Minibinder variants against a Parabacteroides RelE/ParE toxin

The target was a RelE/ParE family toxin from a Parabacteroides type II toxin-antitoxin system.

Target sequence: MDGQLSRKKVIGSPIYEESLERIFVEGIERFGIFQARKYLEHILNTVEKLENDYPYYPECRHLATKSRMYRNIILDSHLIIYRITEERIEVLDIVHSASSMRKIKQARNIHIE

The site was a mostly helical surface mixing hydrophobic and charged side chains, and the binder was a 69-residue helical miniprotein.

Starting binder: MNKAFIRAVIAAISAIDEDDPEDEEELDKLFKKVLKKAKNRKEIRKFFRKLEGKDNYEEIVKVLKELLK

Structure prediction before any mutation:
């Protein structure tokens, strides 16, 4: 085990980026720019730290695998769903915490080139 | 792409003093108006990209008001 295993590049899917933008815009409309900015900044910082933190979040139980590659981060109102691969960390989507099992399972179908 | 635009908006807004409730209220109002003006997400991105490099209340308000003309 070496330093490369403890650090992996993080890349977001187009689906995740679209969802994040929607969450930010909705936050501005509902709570104002300052609260939306704080929440968005929290999300972005959490995702950025995945370069090192990816081993420590729990497995997404709706996407159980032998390698436990699908993980989620539970925030106040949202789940960030990511996938650990040999080469990198793939942030697949961010969904509301009350999202259906079906919607959460759809994240496994997200492809990132 | 989307990360860079979003981080630029966060950086600009983070430079503003949150302890001034009148400035905060005006910014909230202006941002909501700009969002209503935007017809789609590409326009939202275009509008918010104009905030890139702006780091004080007066510059941000000036940009937002120009977008509303």
């Amino acid at each position: 085990m070496d330093g490369q295993l403890s650090r992996k590049k993080v890349i977001g899917s187009p689906i995740y980026e679209e969802s994040l933008e929607r969450i930010f815009v909705e936050g501005i409309e509902r709570f104002g720019i300052f609260q939306a900015r704080k929440y968005l900044e929290h999300i972005l910082n959490t995702v950025e730290k995945l370069e090192n933190d990816y081993p420590y979040y729990p497995e997404c139980r709706h996407l159980a695998t032998k390698s436990r590659m699908y993980r989620n981060i539970i925030l106040d109102s949202h789940l960030i769903i990511y996938r650990i691969t040999e080469e990198r960390i793939e942030v697949l989507d961010i969904v509301h915490s009350a999202s259906s099992m079906r919607k959460i399972k759809q994240a496994r179908n997200i492809h990132i080139e | 792409m989307n990360k860079a635009f979003i981080r630029a908006v966060i950086a600009a807004i983070s430079a503003i003093d949150e302890d001034d409730p009148e400035d905060e209220e005006e910014l909230d109002k202006l941002f909501k108006k700009v969002l209503k003006k935007a017809k789609n997400r590409k326009e939202i991105r275009k509008f918010f990209r104009k905030l890139e490099g702006k780091d004080n209340y007066e510059e941000i308000v000036k940009v937002l008001k120009e977008l509303l003309k």

On the target, Leu20, Phe24, Val25, Ile28, Ile33, Phe34, Leu40 and Leu44 lay among several glutamates and the basic Arg22, Arg37 and Lys38. All structures and outcomes here came from computation, not measurement. Each variant was made from the best binder so far, the incumbent, and compared with it.

1. I13Y replaced a helix 1 isoleucine that rested on target Ile33, Phe34 and Arg37. Predicted direction of binding: sharply downward. The variant could not be placed reliably on the target, possibly because the rigid ring was too bulky. The starting design remained the incumbent.

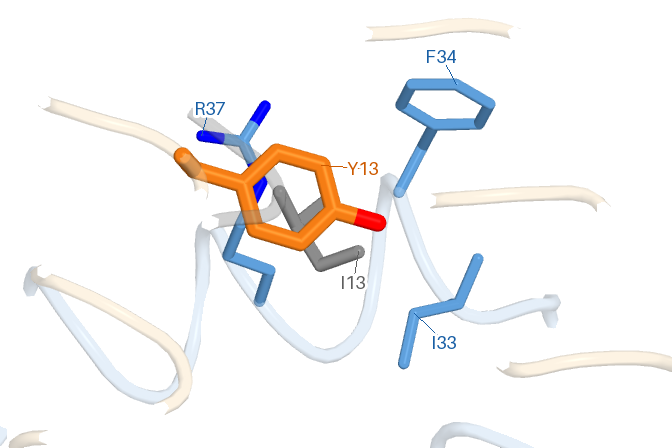
I13Y beside target Ile33, Phe34 and Arg37, with the old side chain gray, the new one orange and target residues blue. In every panel, a dashed line is a polar contact in that particular model; the text counts only contacts that most of the models share.

2. F48L changed the helix 3 ring that lay against target Phe24. Under F48L, predicted affinity went down. Leucine only grazed Phe24, suggesting that this contact needed the reach or aromatic face of phenylalanine.

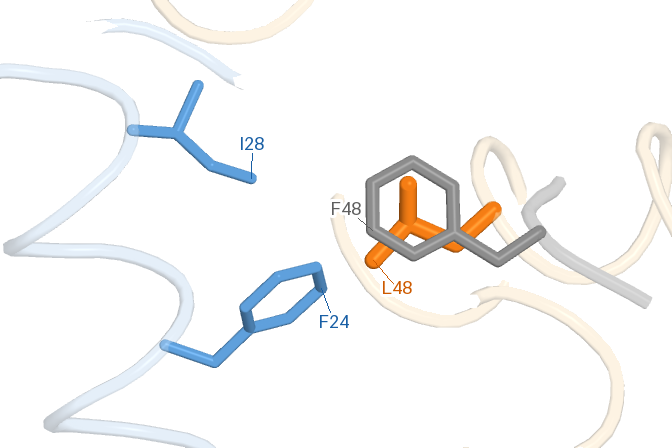
F48L near target Phe24 and Ile28.

3. E18Q, E24A and L35E came together. The binder's loop Glu18 had paired with target Arg37 and Lys38 and, like helix 2 Glu24, touched target Phe34; binder Leu35 had covered target Val25 and Ile28. The variant was predicted to lose much affinity. No dependable pose emerged. Lost salt bridges and a charge facing hydrophobic residues were both plausible causes.

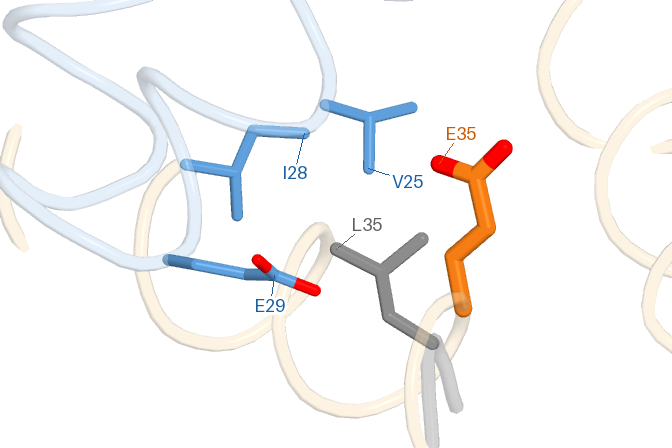
L35E, overlaid on the earlier design's pose, with target Val25, Ile28 and Glu29.

4. I16T and L27F altered loop and helix 2 contacts with target Phe34, while R45Q altered a helix 3 salt bridge to target Glu21. Modelled binding moved downward. Both Phe34 contacts survived, binder Phe27 also reached target Ile33, and binder Gln45 hydrogen-bonded to Glu21. Despite gains elsewhere, helix 1 lost contacts with target Leu40, Leu44 and Glu48, perhaps reflecting an unfavorable shift.

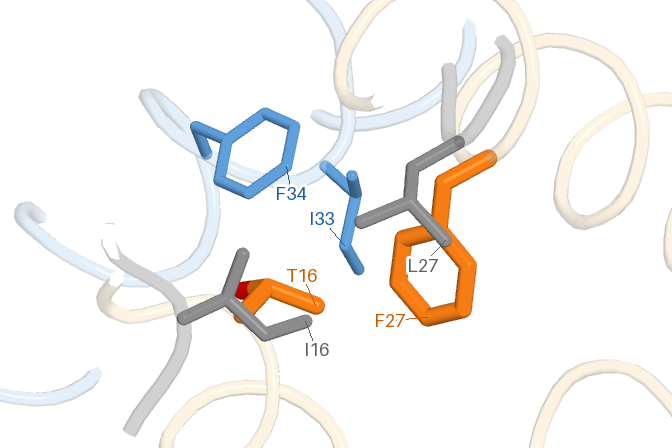
L27F and I16T beside target Ile33 and Phe34.

5. F31W enlarged a helix 2 ring touching target Ile33, and R45Q again replaced the partner of target Glu21. Under this pair, computed affinity fell steeply. The binding geometry was uncertain. Crowding by tryptophan or the missing positive charge could have contributed.

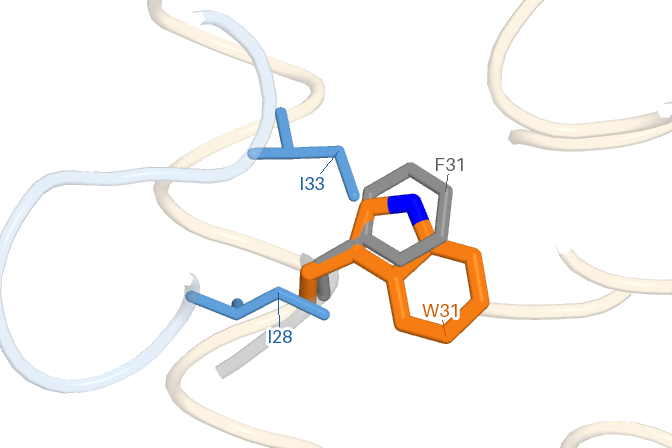
F31W with target Ile28 and Ile33.

6. R7K, E18P and L35K spanned helix 1, the loop and helix 2. Binder Arg7 had contacted target Leu44 and Glu48; Glu18, target Phe34, Arg37 and Lys38; and Leu35, target Val25 and Ile28. The variant was expected to lose affinity. Without a trustworthy pose the cause stayed open, though proline removed an acidic partner and lysine put charge at a hydrophobic position.

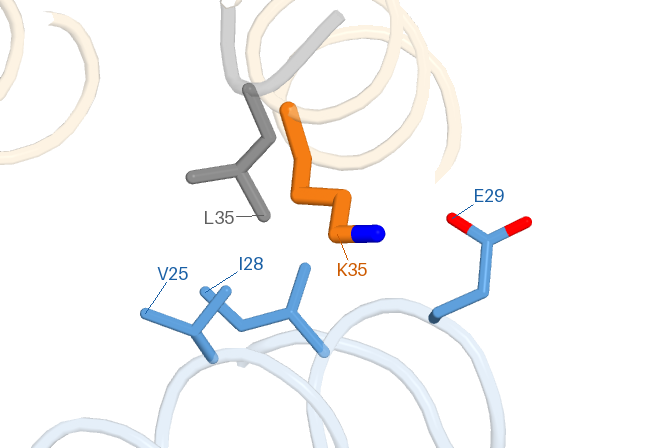
L35K near target Val25, Ile28 and Glu29.

7. I6M exchanged a helix 1 residue seated on target Leu20 and Leu40. Predicted direction of binding: upward. Methionine kept both contacts and added target Glu21 and Leu44, while binder Arg7 gained a hydrogen bond to target Asn45. The longer, flexible chain probably fitted this surface better. This variant became the incumbent.

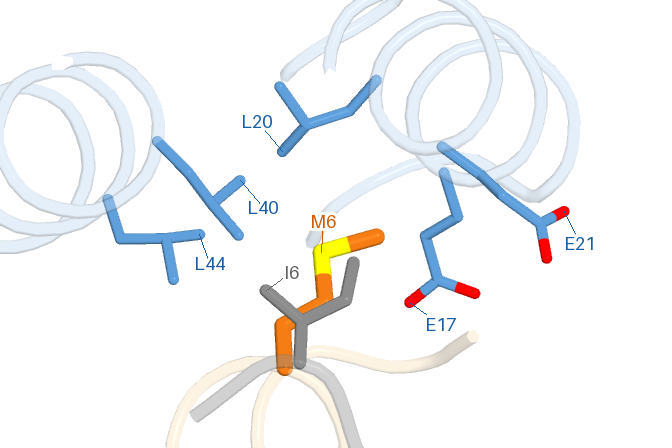
I6M among target Leu20, Glu21, Leu40 and Leu44.

8. R41W and I44W both changed helix 3. Binder Arg41 had hydrogen-bonded to the target's Glu18 backbone, paired with its Glu21 and touched its Arg22; binder Ile44 had met target Val25. Under these mutations, modelled affinity went down. Both tryptophans contacted only Val25, so their bulk apparently did not repay the lost polar interactions.

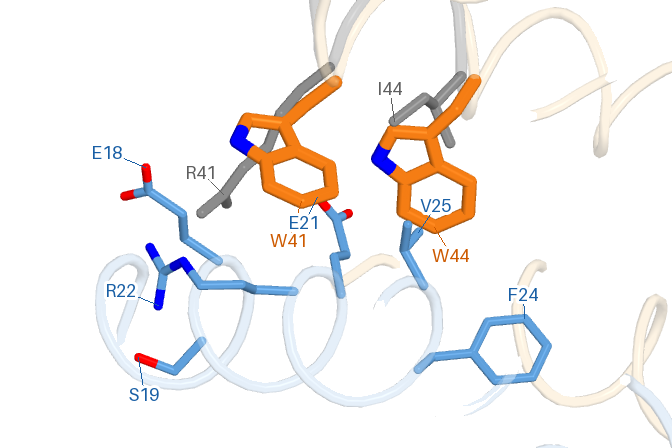
R41W and I44W with target Glu18, Glu21, Arg22 and Val25.

9. I16L, D28E and L35E were combined. Binder Ile16 had touched target Phe34; Asp28, target Gly32 and the Ile33 backbone; and Leu35, target Ile28. The variant was predicted to bind far more weakly. Its placement was unresolved. Sharing L35E with variant 3 cast suspicion on that charge without isolating it.

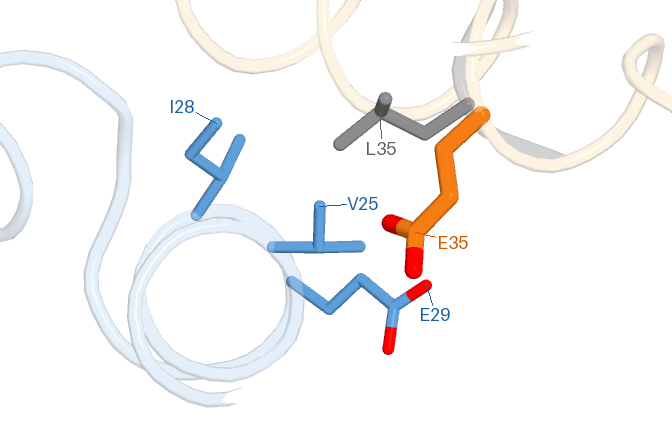
L35E, superposed on the earlier design's pose, beside target Val25, Ile28 and Glu29.

10. R41E reversed the helix 3 charge next to target Glu18, Glu21 and Arg22. Computed direction of binding: downward. The glutamate formed a salt bridge with Arg22 but sat near both target acids, whose repulsion probably outweighed it.

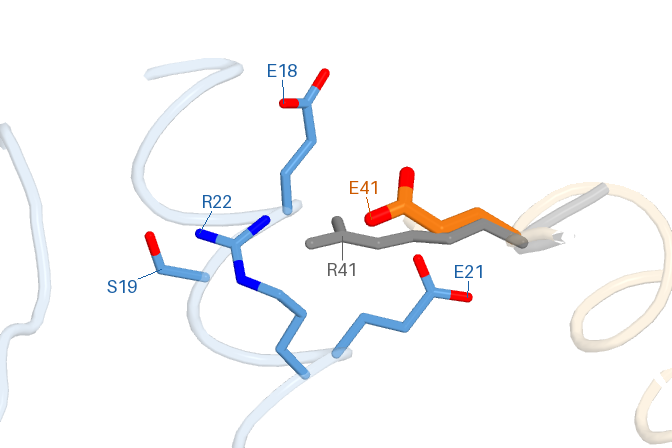
R41E facing target Glu18, Glu21 and Arg22.

11. I16D replaced a loop contact with target Phe34, and R41H the arginine engaging target Glu18, Glu21 and Arg22. Under the pair, predicted affinity dropped greatly. Binder Asp16 found no stable partner, His41 touched only target Arg22, and binder Glu18 lost target Phe34 and Arg37. The interface seemed to loosen in both regions.

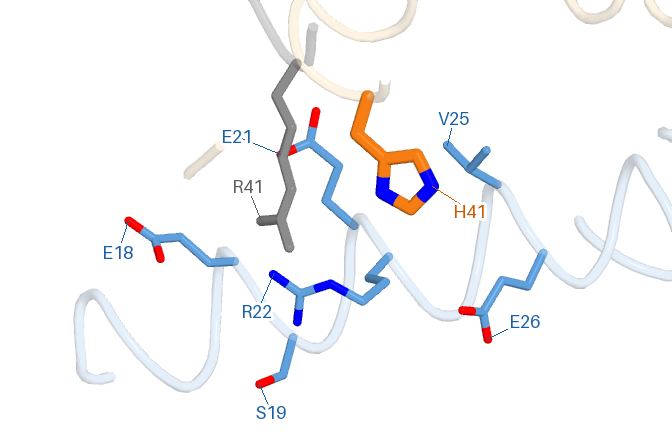
R41H near target Glu18, Glu21, Arg22 and Val25.

12. M1N changed the N-terminal residue lying on target Glu21 and Phe24; D28N changed the helix 2 residue that touched target Gly32 and hydrogen-bonded to the Ile33 backbone. The variant was predicted to gain affinity and became the incumbent. Binder Asn28 preserved both interactions. Binder Asn1 made no lasting contact, but Phe5 and Met6 now reached target Phe24, while Met6 left target Glu21 and Leu44. Either repacking or charge removal might have helped.

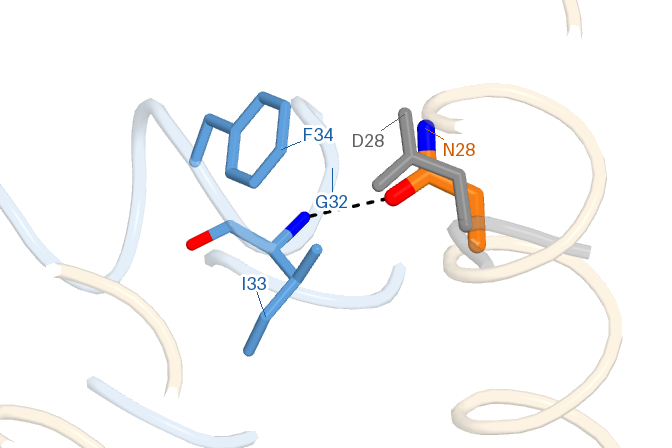
D28N beside target Gly32, Ile33 and Phe34.

13. N2E altered a helix 1 contact with target Glu17, and R41Y an arginine now touching target Glu21 near the like-charged Arg22. Predicted change in binding: essentially none. Tyrosine lay across target Glu21, Arg22 and Val25, whereas binder Glu2 sat close to the acidic Glu17 and Glu21. Better packing and new repulsion may have cancelled. The incumbent stayed.

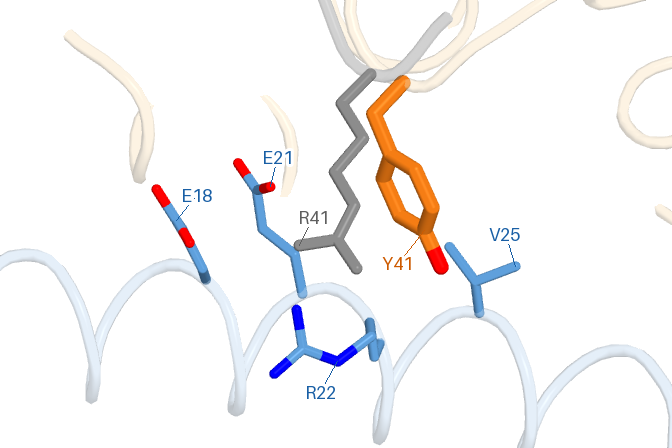
R41Y with target Glu18, Glu21, Arg22 and Val25.

14. F5A and I10M in helix 1 accompanied R41Y. Binder Phe5 had touched target Glu21 and Phe24; Ile10, target Arg37, Leu40 and Glu41; and Arg41, target Glu21. Under these mutations, modelled affinity went up, and all three were kept. Binder Met10 added target Leu44, and Tyr41 again spanned target Glu21, Arg22 and Val25. This broader packing may have outweighed the lost contacts at binder position 5 and the lost salt bridges of binder Glu18.

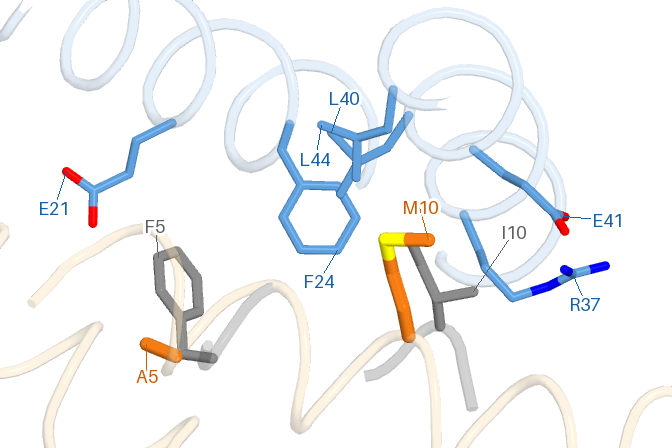
I10M and F5A with target Glu21, Phe24, Arg37, Leu40, Glu41 and Leu44.

15. I13E, F31M and Y41A affected one residue per helix. Binder Ile13 had met target Ile33, Phe34 and Arg37; Phe31, target Ile28 and Ile33; and Tyr41, target Glu21, Arg22 and Val25. The variant was expected to lose a great deal of affinity. No reliable complex was obtained, plausibly because all three helices gave up packing surface.

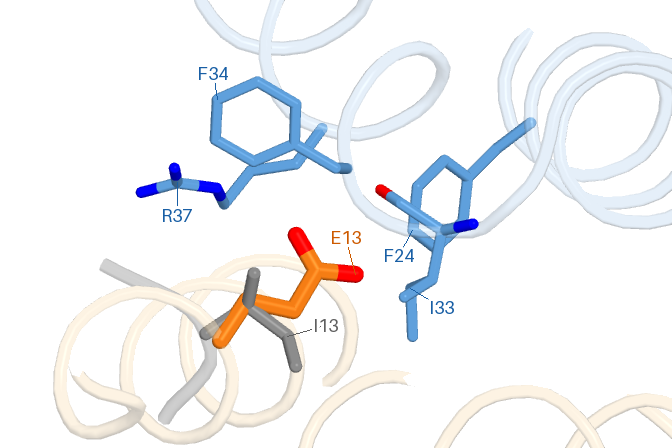
I13E near target Phe24, Ile33, Phe34 and Arg37.

16. K32N and L35W changed helix 2, where the lysine touched target Glu29 and the leucine target Val25, Ile28 and Glu29. Computed direction of binding: steeply downward. Both replacements kept those partners, though binder Phe31 lost target Ile28 and binder Leu27 moved from target Phe34 to Ile33. Tryptophan may have displaced its neighbors, but the contacts did not explain so large a drop.

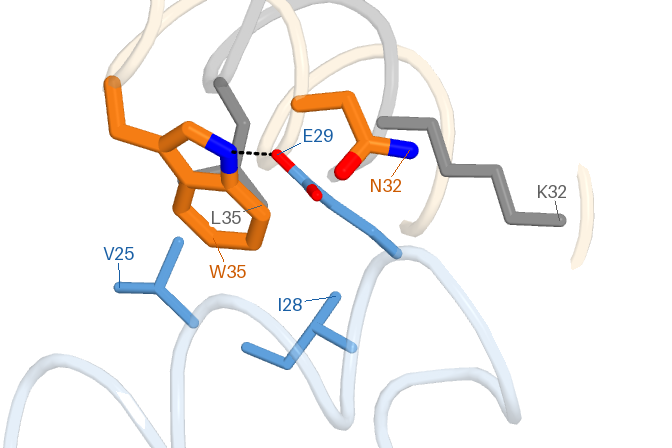
L35W and K32N beside target Val25, Ile28 and Glu29.

17. K3M replaced a helix 1 lysine salt-bridged to target Glu17. Under K3M, predicted affinity rose, making this the incumbent. Methionine lay against target Glu17 and Leu20, and binder Glu18 regained its salt bridges to target Arg37 and Lys38. Nonpolar packing was apparently worth more here than the original ion pair.

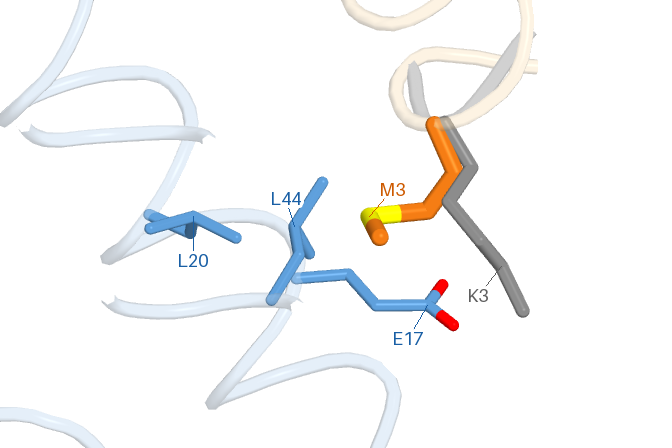
K3M with target Glu17, Leu20 and Leu44.

18. I13M revisited the helix 1 contact with target Ile33, Phe34 and Arg37. The variant was predicted to keep roughly the incumbent's affinity and was not adopted. Methionine held the same partners, while binder Phe31 lost target Ile28. Extra reach seemed to offer nothing here.

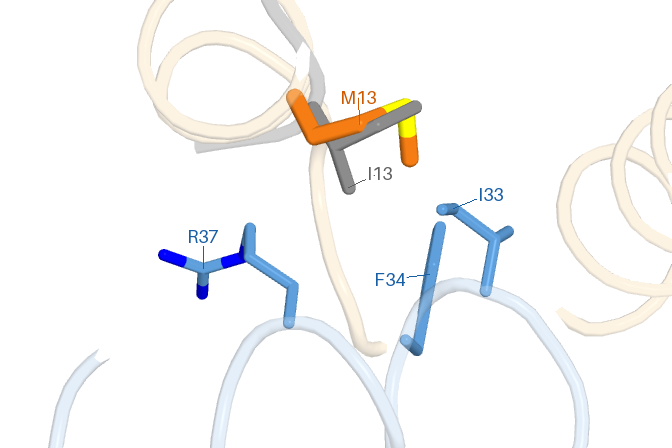
I13M against target Ile33, Phe34 and Arg37.

The best design was variant 17, carrying M1N, K3M, F5A, I6M, I10M, D28N and R41Y. Its predicted binding was far better than that of the starting design.

Final binder: NNMAAMRAVMAAISAIDEDDPEDEEELNKLFKKVLKKAKNYKEIRKFFRKLEGKDNYEEIVKVLKELLK

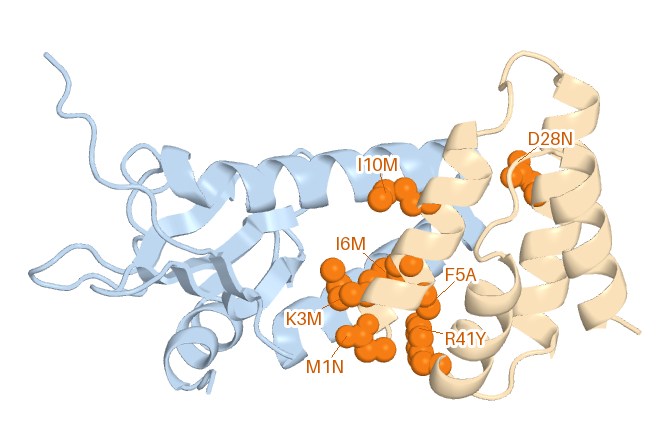
The final complex, with the target pale blue, the binder pale orange and side chains differing from the start as orange spheres.

The predictions favored flexible hydrophobic side chains along binder helix 1, with methionines at 3, 6 and 10 together covering target Leu20, Phe24, Leu40 and Leu44. Binder position 13 suited isoleucine or methionine against target Ile33 and Phe34. Binder Phe31, Leu35, Ile44 and Phe48 covered the target's Phe24, Val25, Ile28 and Ile33, with binder Tyr41 alongside. Around this core, the favored design kept binder Glu18 paired with target Arg37 and Lys38, binder Arg45 with target Glu21, and binder Asn28 hydrogen-bonded to the target's Ile33 backbone.

In single mutations, the predictions disfavored tyrosine at binder position 13, leucine at 48 and glutamate at 41. Less certainly, because the evidence came from combinations, they argued against charge at 13 or 35, tryptophan at 31, 35, 41 or 44, and removing the charges at 18 and 45.